Engineer: The target is a ketosteroid isomerase-related protein from Nitratireductor. The site in question spans helices, strands and loops, and our binder is a 63-residue minibinder.

Target sequence: MSQLETRSLVERFLTALNAADWDAATTLVAEDAAIDLPGEERVIGADKLHWYLGQTGRQYRFHVSDLEILVSESGVRAAAEFTLTRNYVDSSDLPEQIRGQSVALQGAIMFEVDDGKITRMTRYERPAE

Starting binder: GKIKPDFDKFIDAAKKAGDELKYVVKMPKIPLLPFYIGNVEFRRKYDEENDETILYVTPLKKQ

Structure prediction before any mutation:
Amino acid sequence: MSQLETRSLVERFLTALNAADWDAATTLVAEDAAIDLPGEERVIGADKLHWYLGQTGRQYRFHVSDLEILVSESGVRAAAEFTLTRNYVDSSDLPEQIRGQSVALQGAIMFEVDDGKITRMTRYERPAE
Amino acid sequence: GKIKPDFDKFIDAAKKAGDELKYVVKMPKIPLLPFYIGNVEFRRKYDEENDETILYVTPLKKQ
């Protein structure tokens, strides 16, 4: 893939996530993609990611801002850095200390892409100071 | 009966230990990504073999 194609793919993915459009987001993800999320076991594939996003959407809304995208010279790898804001729902299913709270994180995702799809995604995060 | 987590005590214990601690707790089994209270990370894992929810509590601040 070209650098421009890779940048476009990453931008479209994050835009879909920011709109909570799980269908649009996972259309861009390979059927066998390897997805590593903080503190979670590896998720395999677009269908499992779609299910996972649906579950997390019951717990919080999130918003990506301050986005910076870096693309490798070959176009095969990319990185996104961003501020991630989580707005937790006010639900008895959540710990009372985060229930209805807004939390800011500094986040990054490392991407690998092939044939117009995201094939690998590793998310990193830390609390914003 | 089931034991409800006491997050304030978990925070204090983890900061004192300066290391990850784990607790068997009562929490919903639905997926919950790591969450943060202050600079303490909370991560849970459901242990199907023992039907237990394990909460990992890790201080993130440099000492």

Analyst: All structures and binding changes here are computed predictions, not measurements. Mutations are always in the binder, and a variant replaces the baseline only if it improves on it.

Engineer: Is binding impaired by I30Y+E41M? The start has no reliable pose, so the old contacts are unknown.

Analyst: Not at all; predicted binding is enhanced, making this the baseline. The binder's loop residue Tyr30 rests on target Asp93, while its strand residue Met41 finds no steady partner. Either mutation could be responsible.

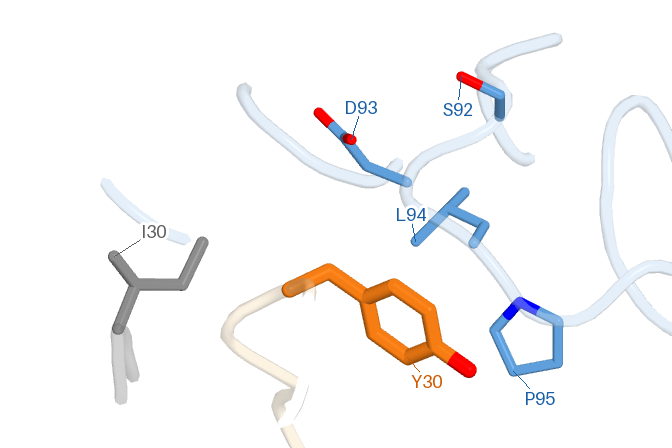
I30Y near target Asp93 and Leu94, with the old binder overlaid on the new pose, the old side chain gray, the new orange and target residues blue. Throughout, dashed lines are the polar contacts of just the one model drawn; the text counts only contacts that most of the models share.

Engineer: Does D8T+F35Y make this a weaker binder? Our helix residue Asp8 grazes target Gln97, and our strand residue Phe35 sits against target Pro95 and Ile98.

Analyst: Yes, weaker in the prediction, with no dependable pose. An added hydroxyl may suit that nonpolar patch poorly, though D8T could also matter.

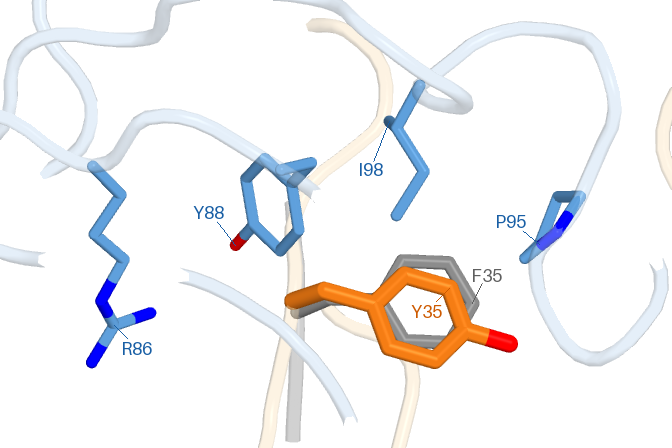
F35Y beside target Tyr88, Pro95 and Ile98.

Engineer: How does Y30D+P34E+Y36L+N39K stack up against the baseline? In our loops, Tyr30 meets target Asp93, Pro34 meets target Gly39 and Glu40, and Asn39 brushes target Pro127. Our strand residue Tyr36 lies against target Leu105, Glu125 and Pro127, hydrogen-bonding to the glutamate.

Analyst: Far behind it on predicted binding, without a reliable pose. The new acids probably repel the target's, and leucine cannot supply tyrosine's hydrogen bond.

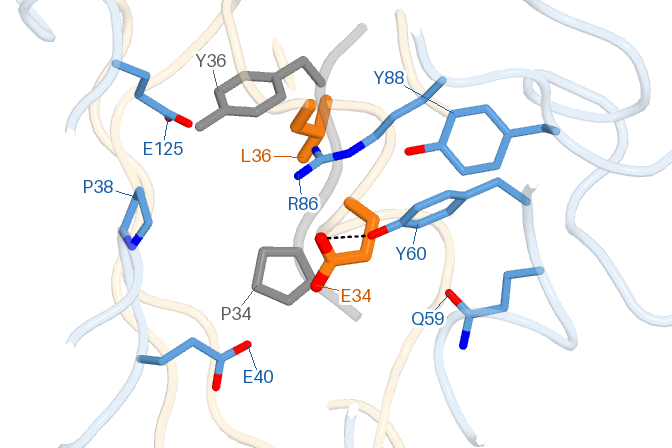
P34E+Y36L near target Glu40, Arg86 and Glu125.

Engineer: Our helix residue Phe7 contacts target Pro95 and Gln97, so if I introduce F7Y, does binding go down?

Analyst: No, it's predicted to go up, and we keep F7Y. The ring has the same partners, so contacts don't explain the gain; perhaps a hydroxyl suits this partly polar spot.

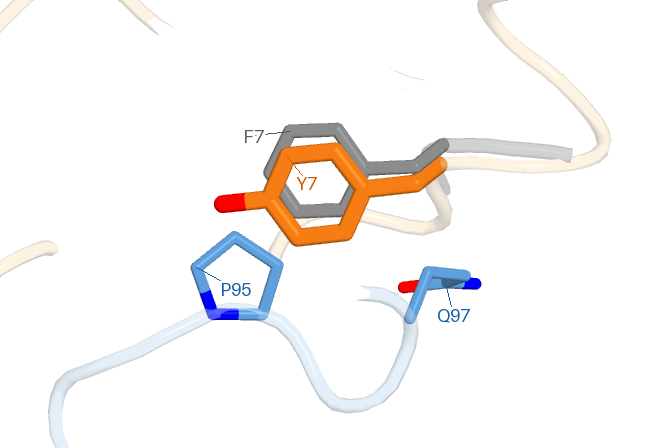
F7Y beside target Pro95 and Gln97.

Engineer: If we make P28E+L32T+F35W+N39S, do we lose affinity? Our loop residue Pro28 touches target Asp93, Leu32 skims target Gln59 and Leu94, Phe35 covers target Pro95 and Ile98, and Asn39 grazes target Pro127.

Analyst: Yes, predicted affinity falls sharply, and the pose becomes uncertain. An acid near target Asp93 or an oversized ring could be responsible.

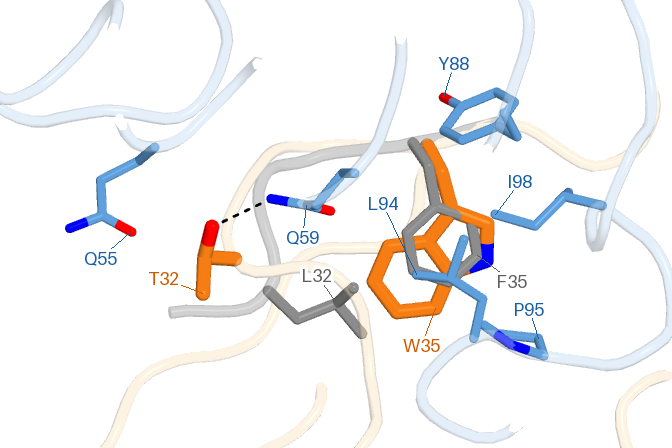
L32T+F35W near target Gln59, Leu94, Pro95 and Ile98.

Engineer: Is binding impaired by P34L+F35L? Our Pro34 rests on target Gly39 and Glu40, and our Phe35 on target Pro95 and Ile98.

Analyst: Yes, severely impaired in the model, with no trustworthy pose. Both replacements are nonpolar, which suggests that shape or rigidity matters beyond greasiness.

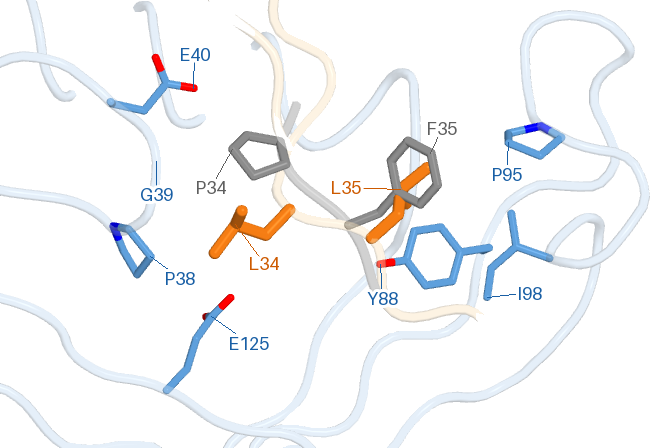
P34L+F35L near target Gly39, Glu40, Pro95 and Ile98.

Engineer: Does Y7F+D8A weaken the binder? Our Tyr7 contacts target Pro95 and Gln97, and our Asp8 now hydrogen-bonds to that glutamine.

Analyst: Yes, it's predicted to be weaker. Our Phe7 keeps both contacts, but Ala8 only brushes the glutamine. Undoing F7Y and losing the hydrogen bond may both contribute.

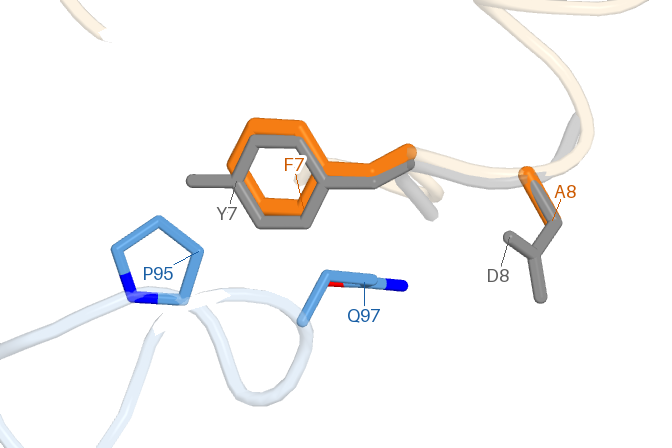
Y7F+D8A beside target Pro95 and Gln97.

Engineer: How does Y30E+Y36K compare with the baseline? Our Tyr30 now touches target Arg58 and Asp93; our Tyr36 contacts target Leu105 and Pro127 and bonds to target Glu125.

Analyst: Far behind on computed binding, with no settled pose. Lysine could pair with the target's glutamate, but probably cannot replace the ring's packing. Our new acid may also repel target Asp93.

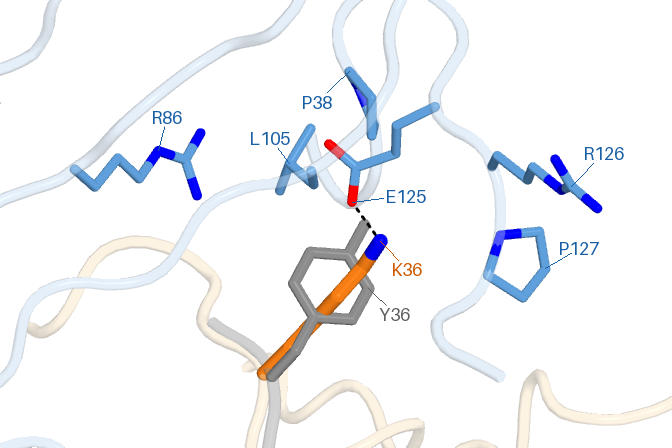
Y36K among target Leu105, Glu125 and Pro127.

Engineer: Our helix residue Phe10 has no steady target contact, and our strand residue Arg43 lies on target Gly39. If I introduce F10L+R43Y, does binding go down?

Analyst: No, modelled binding goes up, and both carry forward. Our Leu10 stays off the target, while Tyr43 covers the same glycine, whose exposed backbone may suit a flat ring. Our Met41 moves from target Gly39 to Pro38, our Tyr7 leaves target Gln97, and our Lys4 approaches target Arg99. Neither mutation can take sole credit.

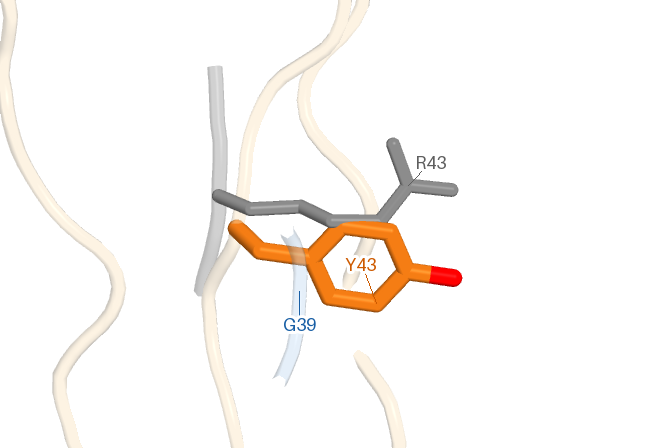
R43Y beside target Gly39.

Engineer: If we make Y30I+P34N, do we lose affinity? Our Tyr30 now leans on target Arg58, and our Pro34 on target Gly39 and Glu40.

Analyst: Yes, predicted affinity falls. Our Ile30 meets target Asp93, and Asn34 hydrogen-bonds to target Arg86 and Glu125, but our Met41 leaves target Pro38. The new bonds may not repay the lost packing and rigidity.

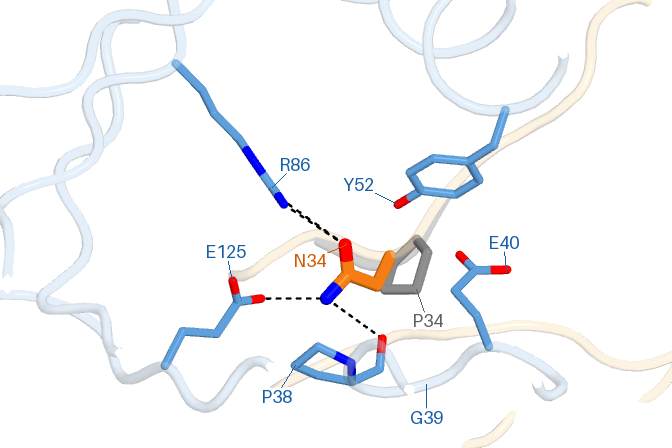
P34N near target Glu40, Arg86 and Glu125.

Engineer: Is binding impaired by K26E+Y30I+P34N+R44L? That repeats the pair and also replaces our loop residue Lys26, which lacks steady target contact, and strand residue Arg44, which skims target Gly39.

Analyst: No, predicted binding is roughly preserved, so the baseline stays. The pose shifts: our Ile30 meets target Gln59, our Asn34 bonds to target Arg86 and Glu125, and our Glu26 and Leu44 have no steady partners. Fresh packing on target Trp51, Pro95 and Gln97 may offset contacts lost elsewhere.

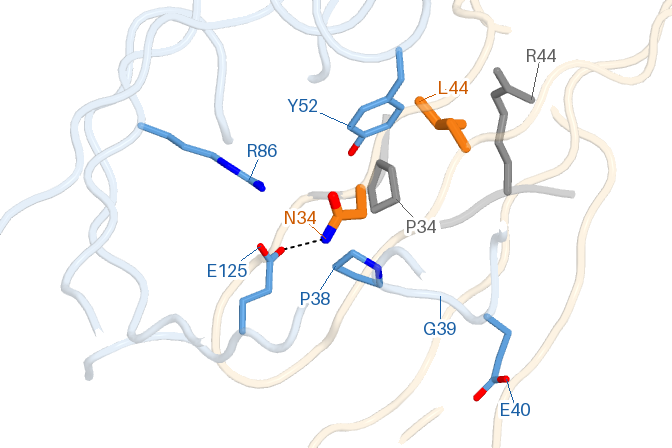
P34N+R44L near target Gly39, Arg86 and Glu125.

Engineer: Does P34G+G38M make it a weaker binder? Our Pro34 sits on target Gly39 and Glu40, and our loop residue Gly38 grazes target Pro127.

Analyst: Yes, weaker by prediction. Our Gly34 only brushes target Glu40, Arg86 and Tyr88, and our Met38 finds no steady partner. Packing on target Arg58 and Pro38 also goes, possibly because glycine loosens the loop.

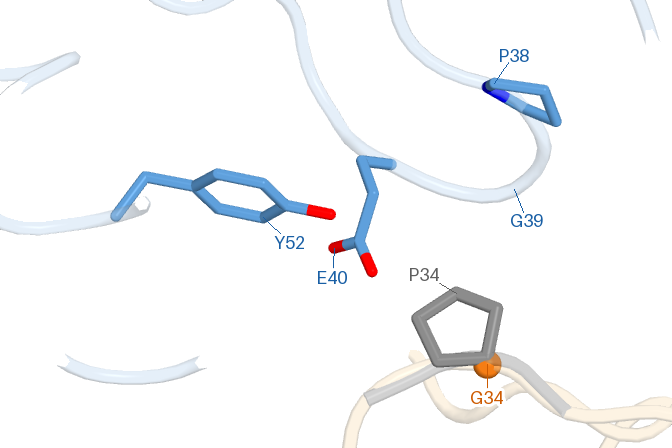
P34G beside target Gly39 and Glu40.

Engineer: How does F35D+I37V stack up? Our Phe35 covers target Pro95 and Ile98, and Ile37, on the same strand, touches target Gln97.

Analyst: Far behind the baseline on predicted binding, with the pose unresolved. Putting a charge against a nonpolar patch is the likelier cause, although shortening the isoleucine may contribute.

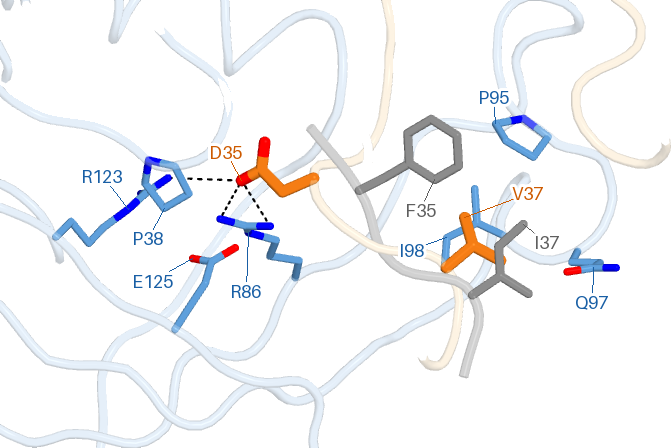
F35D+I37V near target Pro95, Gln97 and Ile98.

Engineer: Our loop residue Lys4 sits near target Arg99, Tyr30 on target Arg58, and Met41 on target Pro38, while our Pro31 backbone hydrogen-bonds to target Gln59. So with K4N+Y30I+P31T+M41F, does binding go down?

Analyst: No, it's expected to go up, and this becomes the baseline. Our Asn4 has no steady contact, and Thr31 keeps the backbone bond. Our Ile30 meets target Gln59 and Asp93, our Phe41 spans target Pro38 and Gly39, and our Leu32 gains target Leu94. Less repulsion between positive charges and broader packing may both help.

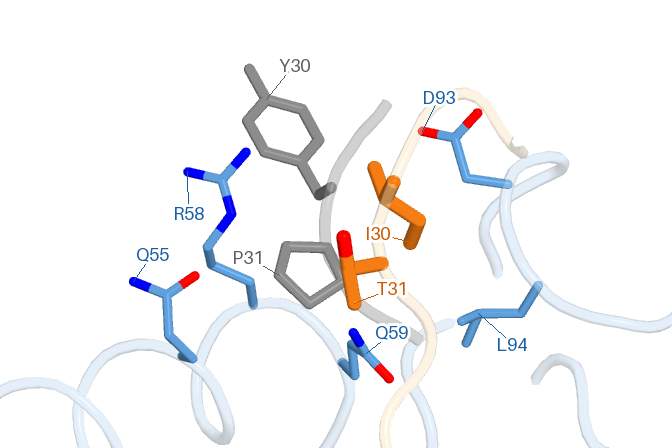
Y30I+P31T near target Arg58, Gln59 and Asp93.

Engineer: If we make K15D+T31P+F35Y+Y43E, do we lose affinity? Our helix residue Lys15 has no steady partner, Thr31 bonds to target Gln59, Phe35 covers target Pro95 and Ile98, and Tyr43 covers target Gly39.

Analyst: Yes, computed affinity falls steeply. Our Asp15 stays off the target and Tyr35 keeps the ring's partners, but Pro31 and Glu43 merely graze theirs. Our Leu32 also loses target Leu94 and Pro95, suggesting the damage is spread out.

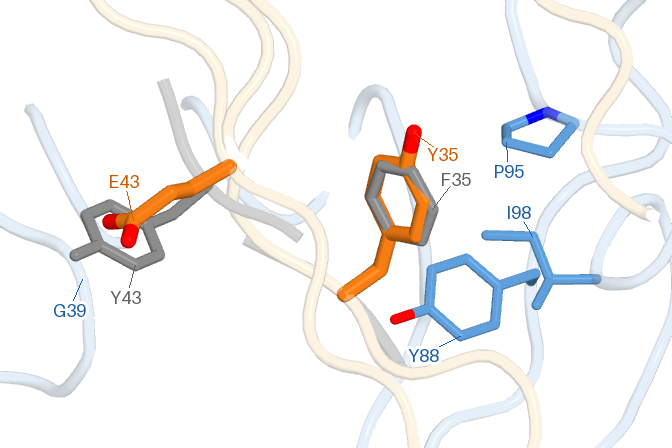
F35Y+Y43E near target Gly39, Pro95 and Ile98.

Engineer: Is binding impaired by L32V+F41A? Our Leu32 nestles against target Leu94 and Pro95, and our Phe41 against target Pro38 and Gly39.

Analyst: Yes, heavily impaired in the prediction. Our Val32 just reaches target Gln59, and Ala41 has no steady contact. Our Leu33 loses target Tyr60, and our Pro34 trades target Glu40 for a backbone bond to target Arg86. The smaller side chains probably leave gaps.

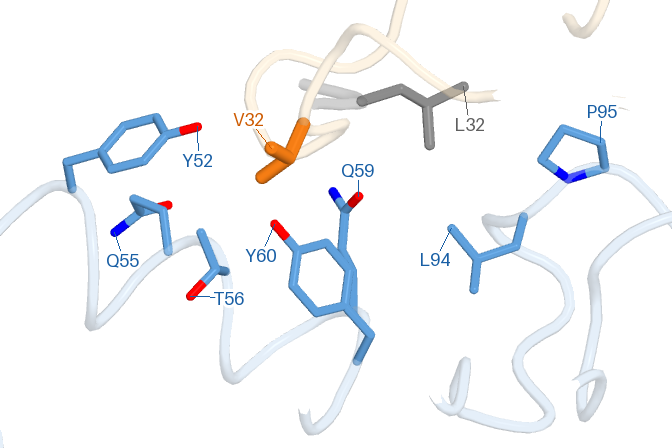
L32V near target Gln59, Leu94 and Pro95.

Engineer: Does T31P+P34N+F41K+Y43R weaken the binder? Our Thr31 bonds to target Gln59, while our Pro34, Phe41 and Tyr43 together cover the target loop from Pro38 to Glu40.

Analyst: Yes, it's modelled as much weaker. Our Pro31 meets target Trp51 and Gln55, Asn34 bonds to target Pro38 and Arg86, and Arg43 retains target Gly39. But our Lys41 only skims that loop, and our Ile30, Leu32 and Leu33 lose interactions, which apparently outweighs the new bonds.

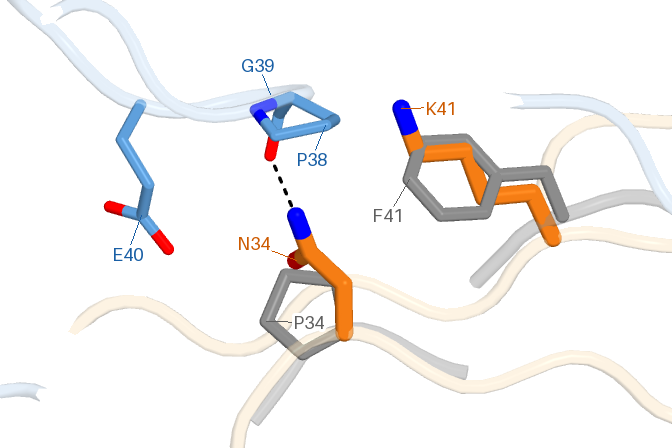
P34N+F41K beside target Pro38, Gly39 and Glu40.

Engineer: How does Y7W+L60S compare with the baseline? Our Tyr7 touches target Pro95, and our loop residue Leu60 touches target Pro127.

Analyst: Behind it on predicted binding. Our Trp7 reaches target Pro95 and Gln97, but our Ser60 has no steady contact. Losing leucine's packing may cost more than a larger ring offers.

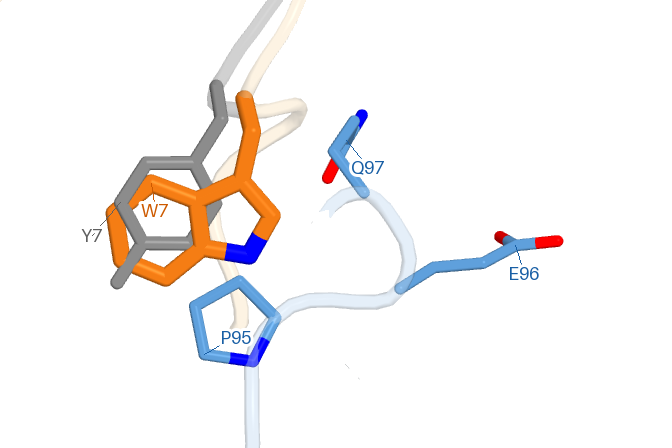
Y7W beside target Pro95, Glu96 and Gln97.

Engineer: Our Ile30 meets target Gln59 and Asp93, and our Tyr36 still holds target Leu105, Glu125 and Pro127. If I introduce I30D+Y36K, does binding go down?

Analyst: Yes, predicted binding drops a long way, leaving no credible pose. Repulsion from target Asp93 and loss of tyrosine's packing and hydrogen bond are both plausible causes.

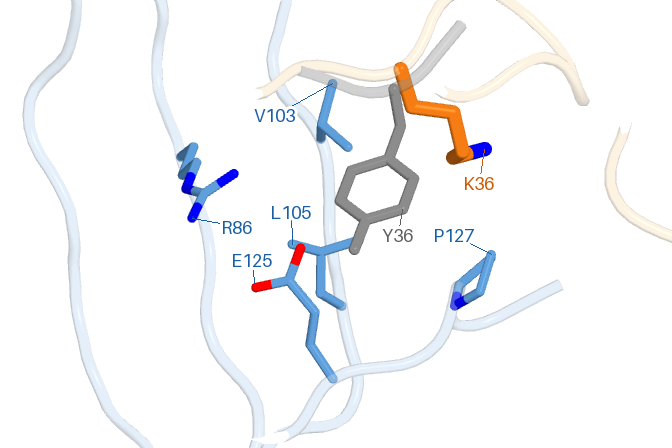
Y36K near target Leu105, Glu125 and Pro127.

Engineer: Which design is best overall?

Analyst: The one carrying K4N+F7Y+F10L+P31T+E41F+R43Y relative to the start, with position 30 back to isoleucine. Its predicted binding is far better than the start's, and its interface is confidently modelled.

Final binder: GKINPDYDKLIDAAKKAGDELKYVVKMPKITLLPFYIGNVFFYRKYDEENDETILYVTPLKKQ

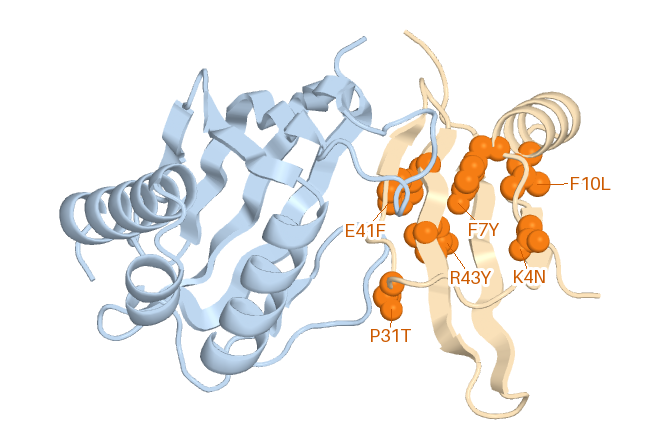
The final complex, with the target pale blue, the binder pale orange and side chains that differ from the start as orange spheres.

Engineer: What does this target want from a binder?

Analyst: The predictions favor a largely nonpolar stretch at binder positions 30 to 37. Leu32 fits target Leu94 and Pro95, Leu33 lies against target Tyr52, Thr56, Gln59 and Tyr60, and the loop's backbone bonds to that glutamine. They favor a rigid Pro34, Phe35 on target Pro95 and Ile98, and Tyr36 with its hydrogen bond to target Glu125.

Around that core, they favor aromatic rings at binder positions 41 and 43 over target Gly39, Tyr7 on target Pro95, Asp8 bonding to target Gln97, and Leu60 on target Pro127. Only F7Y is isolated by a single mutation, so the other preferences are inferred from combinations and contacts.

They disfavor acids near target Asp93 and Glu40, possibly a positive charge near target Arg99, replacing the binder's Phe35 or Tyr36, shrinking its packing side chains, and trading close packing for extra hydrogen bonds.